# A nanobody against an HNH domain-containing protein from Hahella

The target, an HNH domain-containing protein from Hahella: MLDSERNYPRDIDGCQLCRRDVPSLTRHHLIPKTLHGKKNIRRQYDRDYLNKAIVWVCRPCHSFIHGLKSESELATYYNSLESLRALPEVQEFAQWLGSKPAGFSPKKKLRKKGG

The starting nanobody, numbered sequentially along the chain: QVQLQESGGGTVQPGGSLKLSCSAAPETTSLIAMMGWFRQAPGQEREFVAGIVLSIDYTYYADSVKGRFTISRDNAMNAVYLQMNSVKAEDTAVYYCAAAGNVRPLSSESGFDYWGQGTQVTVSS

This is the structural model for those sequences.
Amino acid sequence: MLDSERNYPRDIDGCQLCRRDVPSLTRHHLIPKTLHGKKNIRRQYDRDYLNKAIVWVCRPCHSFIHGLKSESELATYYNSLESLRALPEVQEFAQWLGSKPAGFSPKKKLRKKGG
Amino acid sequence: QVQLQESGGGTVQPGGSLKLSCSAAPETTSLIAMMGWFRQAPGQEREFVAGIVLSIDYTYYADSVKGRFTISRDNAMNAVYLQMNSVKAEDTAVYYCAAAGNVRPLSSESGFDYWGQGTQVTVSS
């Protein structure tokens, strides 16, 4: 068992956007953590949900979605793995990145307008 | 759009158990972030019963059913279930499956975009 080589749970099979099998993933809070203190967020979501609503993504994918959408937009419109995956720009980036080796790091984060 | 298909409704004695199922077509899986169950008794408003945020398996319940009902999902299928245990007369209602593309206010019917046709549960002594 190589669990000690990975920093994410056993039931996560790699980046949840690009699907690459990488040893290190970051935690993306579906409601971005910087917003957890906001009054409107605390009224809509209990603290247990805010803390547990996490998806695991590689650094390039994490940087891409934050470059594509503001934290407010992420919290309001793209607050699920499914809604992130449905974005055409994310699909295109994730498909492209998914063809790359695990250690590959894009030189710049391309952002494309969806159709 | 998203089509939800409920099954498992029927008649059950007080204190008994019943399991409801709801499925969505496989091609719509990417459009669904959460699913839930609501119910409506005659002359009453439709009320929240239970919900699940699918990608993280986060479950939550109305106070009236906590400890008696369990929402779950099938890892291999696009289905969610409502296990109803220790049922009471007040559980008699039409049960509706609901789904949403984003997570919104967790217990409001306005937080759900898609609805099934409903399945009758009758608790009868």

All structures and effects on binding here are a prediction model's presumably reasonable guesses, not measurements.

## The binder's loops around target residues Y45 and S80 to E82

Step 1 mutated the binder from A to L at position 33 in CDR1 and from R to I at position 104 in CDR3. A33 had grazed the target's S80 and E82, and R104 its Y45. The variant was predicted to bind much worse than the starting design, which remained the template. It could not be placed reliably on the target. Leucine may have crowded the site, or arginine may have mattered more than its light contact suggested.

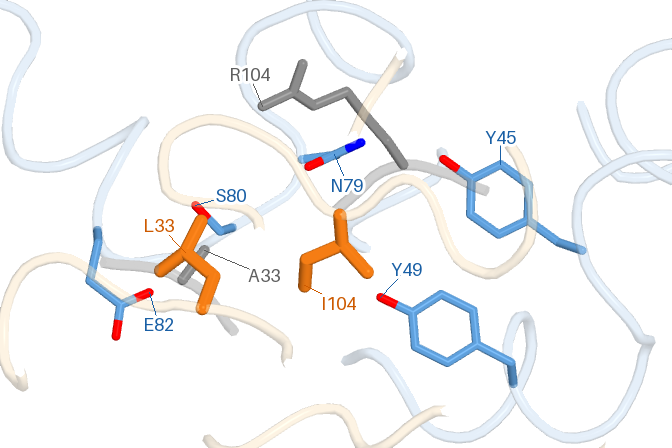
A to L at 33 and R to I at 104 near target Y45, S80 and E82, with old side chains gray, new ones orange and target residues blue. In every panel, a dashed line is a polar contact in that particular model; the discussion ignores those that don't recur across predictions.

Step 2 changed A to M at position 100 in CDR3, where the alanine had made no consistent contact with the target. Predicted binding fell sharply. No dependable pose emerged, perhaps because the long methionine disturbed the loop's shape.

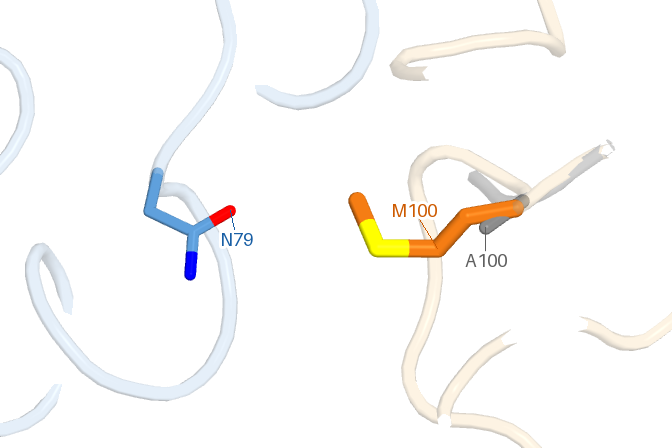
A to M at 100 near target N79, with the variant laid onto the earlier design's pose.

In CDR2, step 3 combined L to I at position 54 with S to Y at position 55. L54 had brushed target E82, and S55 had rested against target L81. This pair, too, was predicted to bind far worse. Its placement was uncertain. A tyrosine ring may not fit where serine sat, although the isoleucine could have contributed.

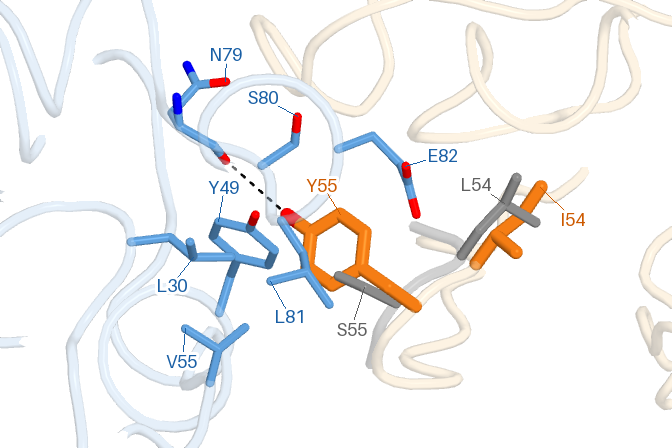
L to I at 54 and S to Y at 55 beside target S80, L81 and E82.

Step 4 tried A to S at position 33, the alanine lying at the edge of target S80 and E82. Predicted binding was about the same, and the template kept alanine. The serine hydrogen-bonded to S80, but such a bond may do little more than replace one with water.

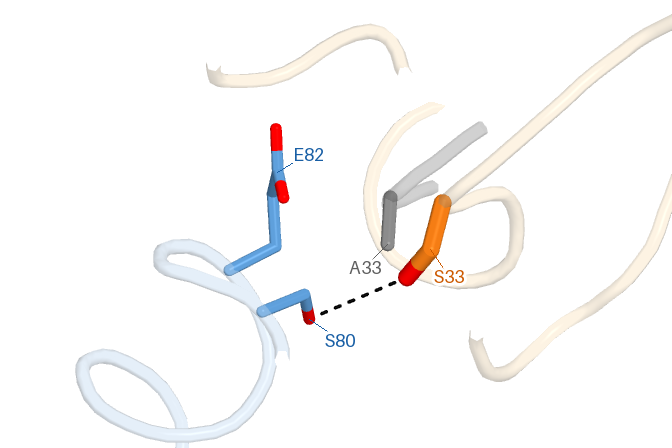
A to S at 33 with target S80 and E82.

## CDR3 along target residues Q44 to Y49 and T76 to S80

Step 5 changed P to N at position 105, where proline had only skimmed target Q44. The variant was predicted to bind much better and became the template. Asparagine settled against Q44, and the binder's neighboring L106 gained contact with target Y45 and Y49. Proline restricts the backbone and lacks an amide hydrogen, so replacing it probably let the loop lie closer and bring leucine onto the aromatic rings.

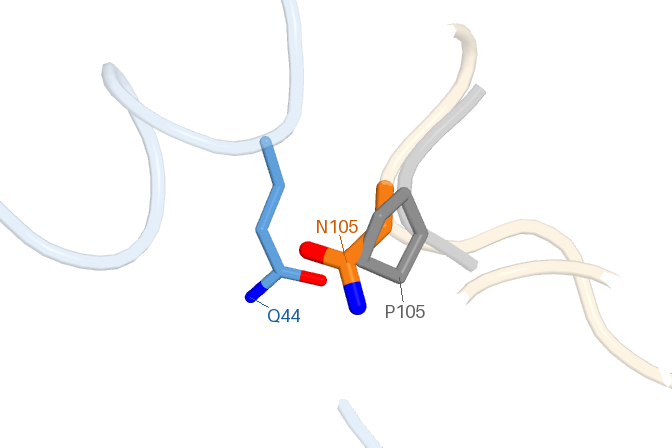
P to N at 105 next to target Q44.

Step 6 paired G to F at position 101 with N to V at position 102. In the template, G101 had lightly touched target S80, and N102 target Y77, N79 and S83. The model predicted better binding, and both mutations were carried forward. F101 still only grazed S80, while V102 brushed T76, Y77 and N79, so the contacts did not explain the gain. Either residue might have stiffened the loop.

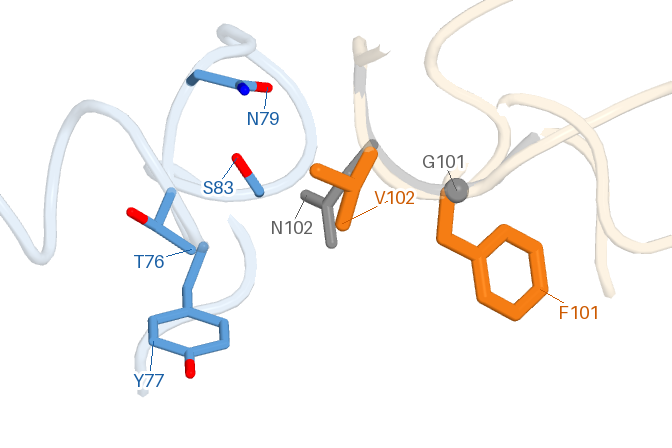
G to F at 101 and N to V at 102 near target T76, Y77, N79 and S83.

Step 7 brought L to S at position 31 together with V to R at position 103. L31 had been in marginal contact with target E82 and A86. V103 had lain against target Y49, with its backbone hydrogen-bonded to Y45 and N79. The result was predicted to bind far worse. The model found no reliable arrangement for it. A long, charged arginine in valine's close-fitting place was the likelier cause, though it was not tested alone.

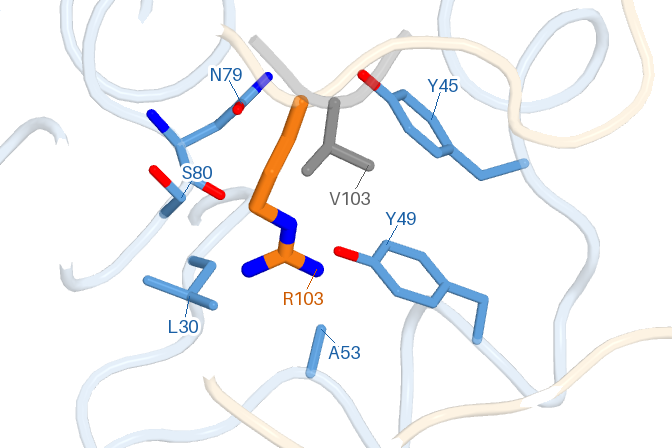
V to R at 103 among target Y45, Y49 and N79, with the variant laid onto the earlier design's pose.

## CDR1 and the CDR2 residues facing target D46 to A53

Step 8 changed S to T at position 30, a CDR1 residue just within reach of target E82. Predicted binding hardly moved, so serine stayed. Threonine touched E82 just as faintly, and its extra methyl group apparently had nothing to engage.

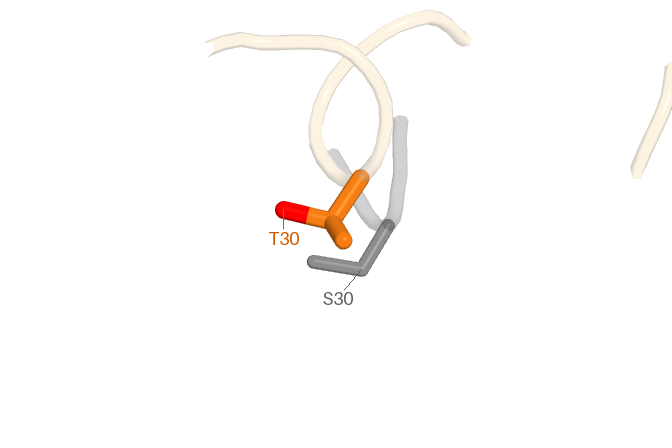
S to T at 30, with no target residue close enough to be drawn.

Step 9 substituted Y to Q at position 58. The tyrosine had lain against target D48, Y49 and K52, hydrogen-bonding to D48 and to the backbone of Y49. The variant was predicted to bind much worse. It had no trustworthy pose. Glutamine can form hydrogen bonds, but it presumably could not replace the broad, rigid ring that supported them.

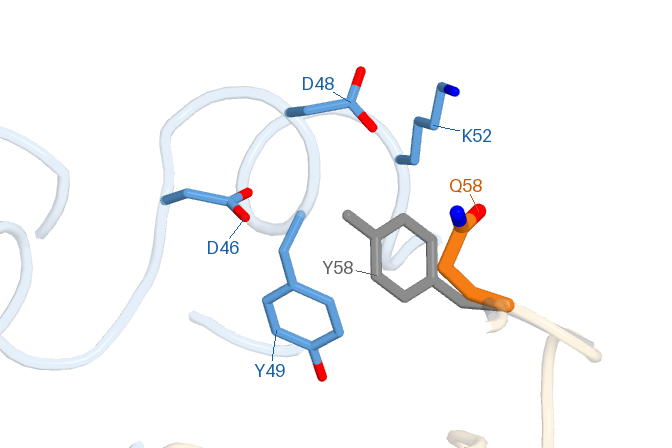
Y to Q at 58 facing target D46, D48, Y49 and K52.

Step 10 combined S to R at position 30 with F to Y at position 101. The old residues had only skirted target E82 and S80, respectively. With binding predicted to be essentially unchanged, neither mutation was kept. R30 still merely brushed E82 despite their opposite charges, and Y101 made no persistent contact. Both positions seemed peripheral.

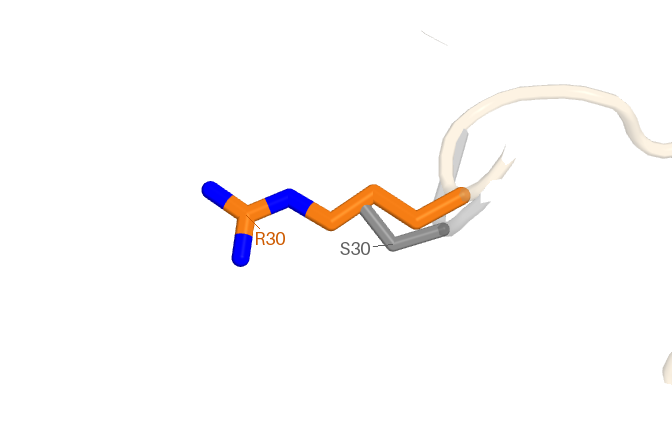
S to R at 30, with no target residue near enough to appear.

Step 11 changed I to V at position 56 and S to G at position 107. I56 had sat against target A53, while S107 had no regular partner on the target. This variant was predicted to bind better and took over as the template. V56 kept the A53 contact, and G107 remained clear of the target. Elsewhere, the binder's S55 gained a hydrogen bond to the backbone of target L81, and Y58 one to target D46. The shorter valine may have let CDR2 seat more closely, or glycine may have relaxed CDR3.

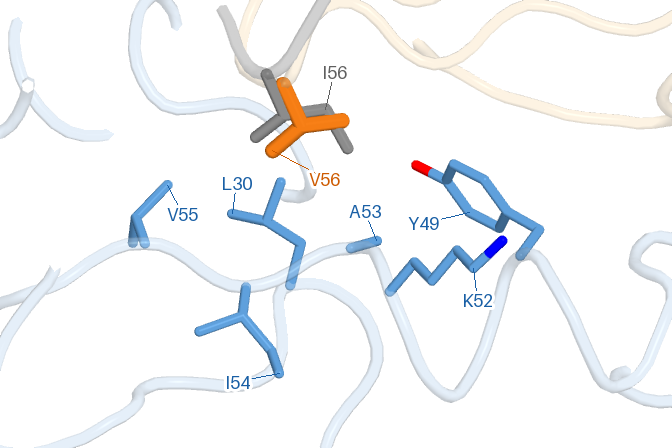
I to V at 56 near target K52, A53 and I54.

## The surface between target Y49 and L81

Step 12 made two CDR2 mutations, V to D at position 53 and S to T at position 55. V53 had leaned on target Y49. S55 had rested on target L81 and hydrogen-bonded to its backbone and to E82. Far worse binding was predicted. D53 stayed against Y49 and hydrogen-bonded to it, while T55 contacted S80, L81 and E82 without serine's hydrogen bonds. Losing those bonds, partly burying a charge, or both could have outweighed the new contacts.

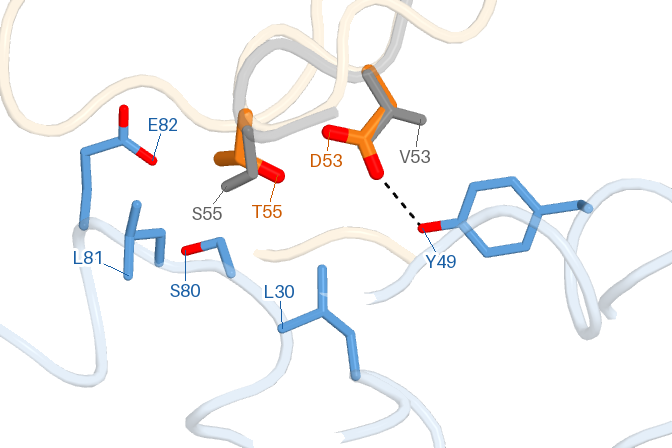
V to D at 53 and S to T at 55 near target Y49, S80, L81 and E82.

Step 13 changed V to M at position 56 and L to T at position 106. V56 had contacted target A53. L106 had covered target Y45 and Y49 and shared a main-chain hydrogen bond with Q44. The pair was predicted to bind much worse. M56 reached K52 as well as A53, but the binder's S55 lost its hold on L81. T106 kept Y45 and added hydrogen bonding to the Q44 backbone, yet no longer met Y49. Methionine may have lifted CDR2 away, and threonine was probably too short to span the tyrosines.

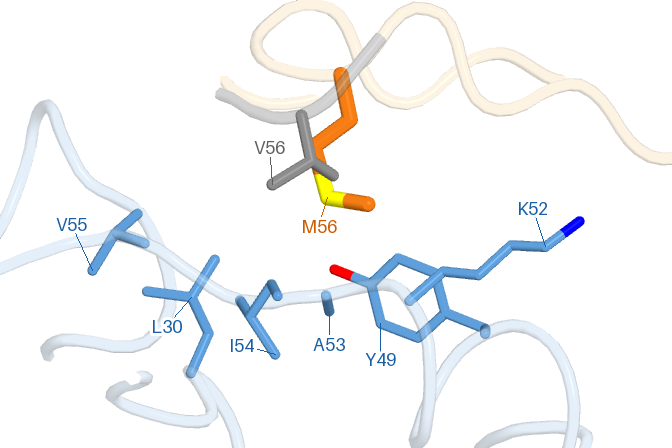
V to M at 56 beside target K52 and A53.

Step 14 was a single mutation, S to L at position 55, the serine that touched target L81 and bonded to its backbone and to E82. Predicted binding dropped steeply. The complex could not be modelled with confidence. Leucine might seem a natural partner for L81, but it is bulkier and has no hydroxyl. Together with the tyrosine and threonine variants, this suggested a tight site suited to serine.

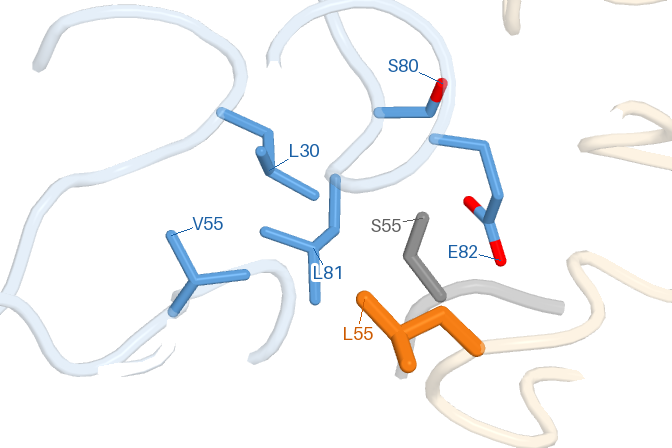
S to L at 55 facing target S80, L81 and E82.

Step 15 made the same change, V to L, at positions 53 and 102. V53 had lain on target Y49, and V102 had grazed target T76, Y77 and N79. The variant was predicted to bind far worse. L53 retained Y49 and L102 made firmer contact with Y77, so the contacts offered no clear explanation. One of the longer side chains may have strained the fit.

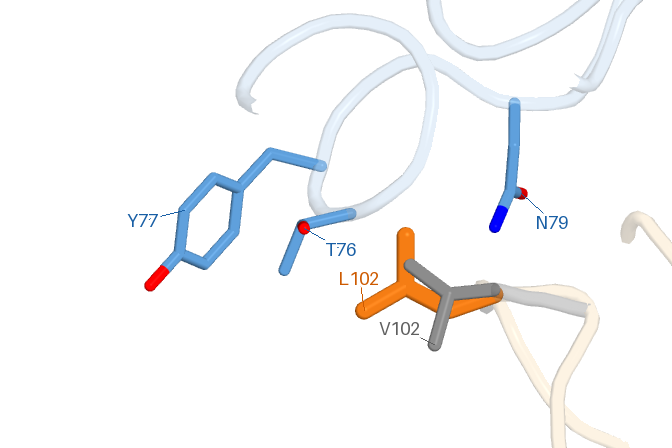
V to L at 102 near target T76, Y77 and N79.

## The target's Q44 to K52 stretch and the CDR1 edge

Step 16 combined Y to H at position 58 with L to I at position 106. Y58 had hydrogen-bonded to target D46 and D48 while lying against D48, Y49 and K52. L106 had bonded to the Q44 backbone and covered Y45 and Y49. Again the prediction was for much worse binding. I106 preserved leucine's contacts, whereas H58 kept only its contact with D48 and Y49. That pointed to histidine, which was probably too short to bond to the aspartates, although isoleucine could not be cleared.

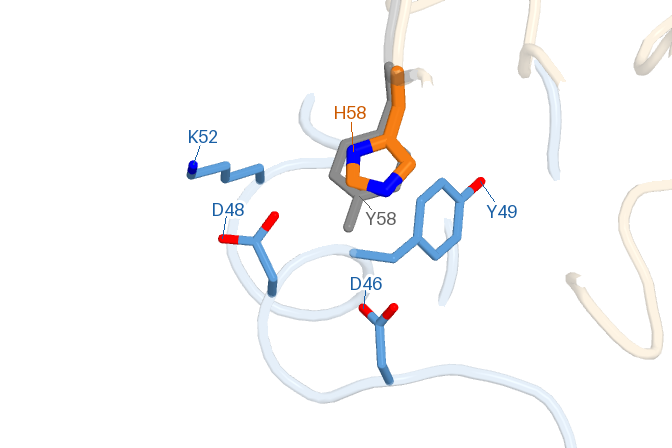
Y to H at 58 with target D46, D48, Y49 and K52.

Step 17 tried Y to T at position 58 alone, replacing the ring that engaged target D46, D48, Y49 and K52. The variant was predicted to bind far worse. Threonine reached only Y49. As with glutamine and histidine, a polar group was apparently not enough without tyrosine's length and flat surface.

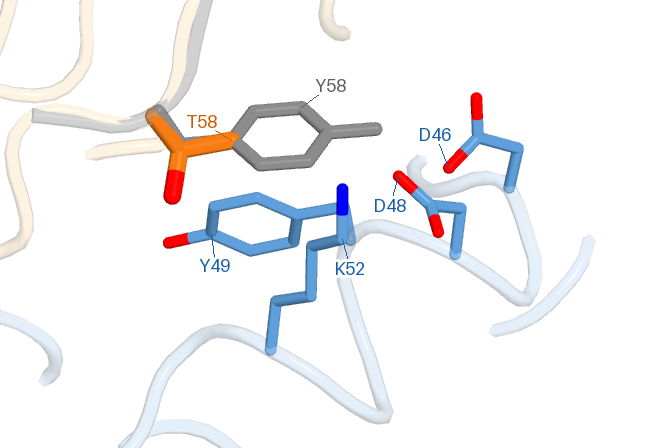
Y to T at 58 opposite target D46, D48, Y49 and K52.

Step 18 changed R to P at position 104 and G back to S at position 107. R104 had brushed target Q44 and Y45, and G107 had no lasting contact. Binding was predicted to be much worse. P104 grazed Y45 and S107 stayed off the target, but the binder's N105 and L106 both lost their backbone hydrogen bonds to Q44. Earlier templates had tolerated S107, so proline was the more probable cause, bending the loop out of register.

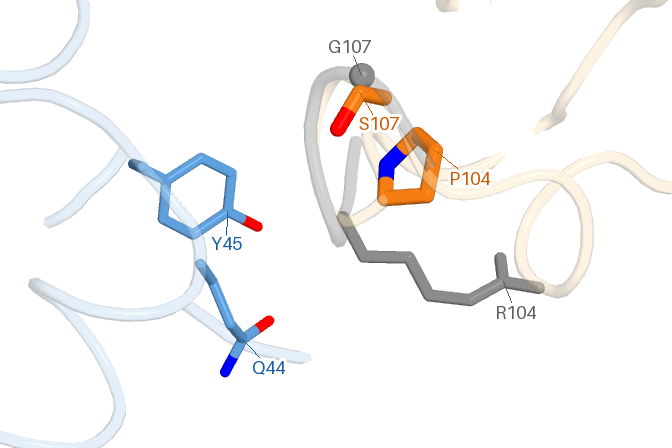
R to P at 104 and G to S at 107 near target Q44 and Y45.

Step 19 joined I to D at position 32 with Y to T at position 58. I32 had skimmed target E82, and Y58 had held the target's D46, D48, Y49 and K52. This combination was predicted to bind far worse than the template. No reliable pose was found. T58 alone had already been costly, and an aspartate near acidic E82 may have added repulsion.

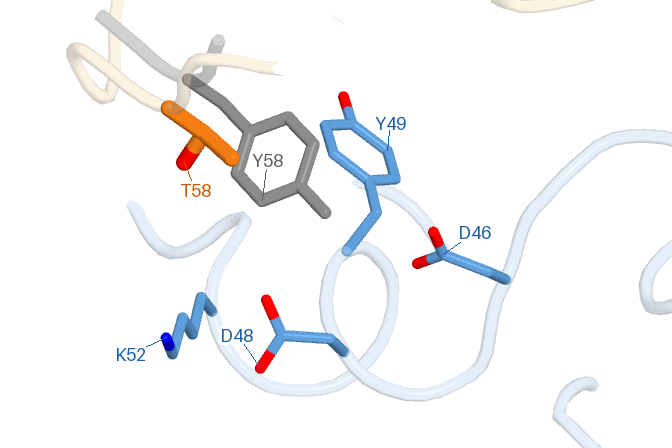
Y to T at 58, from the double mutant, near target D46, D48, Y49 and K52.

## The whole interface

The best design was the template from step 11: QVQLQESGGGTVQPGGSLKLSCSAAPETTSLIAMMGWFRQAPGQEREFVAGIVLSVDYTYYADSVKGRFTISRDNAMNAVYLQMNSVKAEDTAVYYCAAAFVVRNLGSESGFDYWGQGTQVTVSS

It carried I to V at 56, G to F at 101, N to V at 102, P to N at 105 and S to G at 107. It was predicted to bind far better than the start, with a confidently modelled interface.

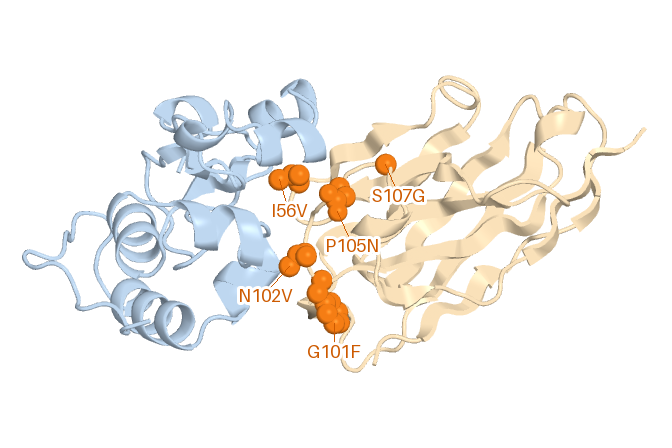
The final complex, with the target pale blue, the binder pale orange and side chains that differ from the start as orange spheres.

The predictions favored a binder that surrounded target Y49 with V53, Y58, V103 and L106. In CDR2, they favored tyrosine at 58, long enough to bond to target D46 and D48, and serine at 55, small enough to bond to the L81 backbone and E82. Compact valines suited 53 and 56, the latter against target A53. In CDR3, they favored valine at 103, leucine at 106 across target Y45 and Y49, and asparagine at 105, with the backbone free to bond to target Q44, Y45 and N79.

The modest changes tried alone in CDR1 made little predicted difference. The clearest things to avoid were replacing Y58, putting bulk at 55 or 100, and proline at 105. With less certainty, because they were tested in pairs, the predictions also argued against proline at 104, charge at 53 or 103, a short polar residue at 106, and longer side chains at 53, 56 or 102.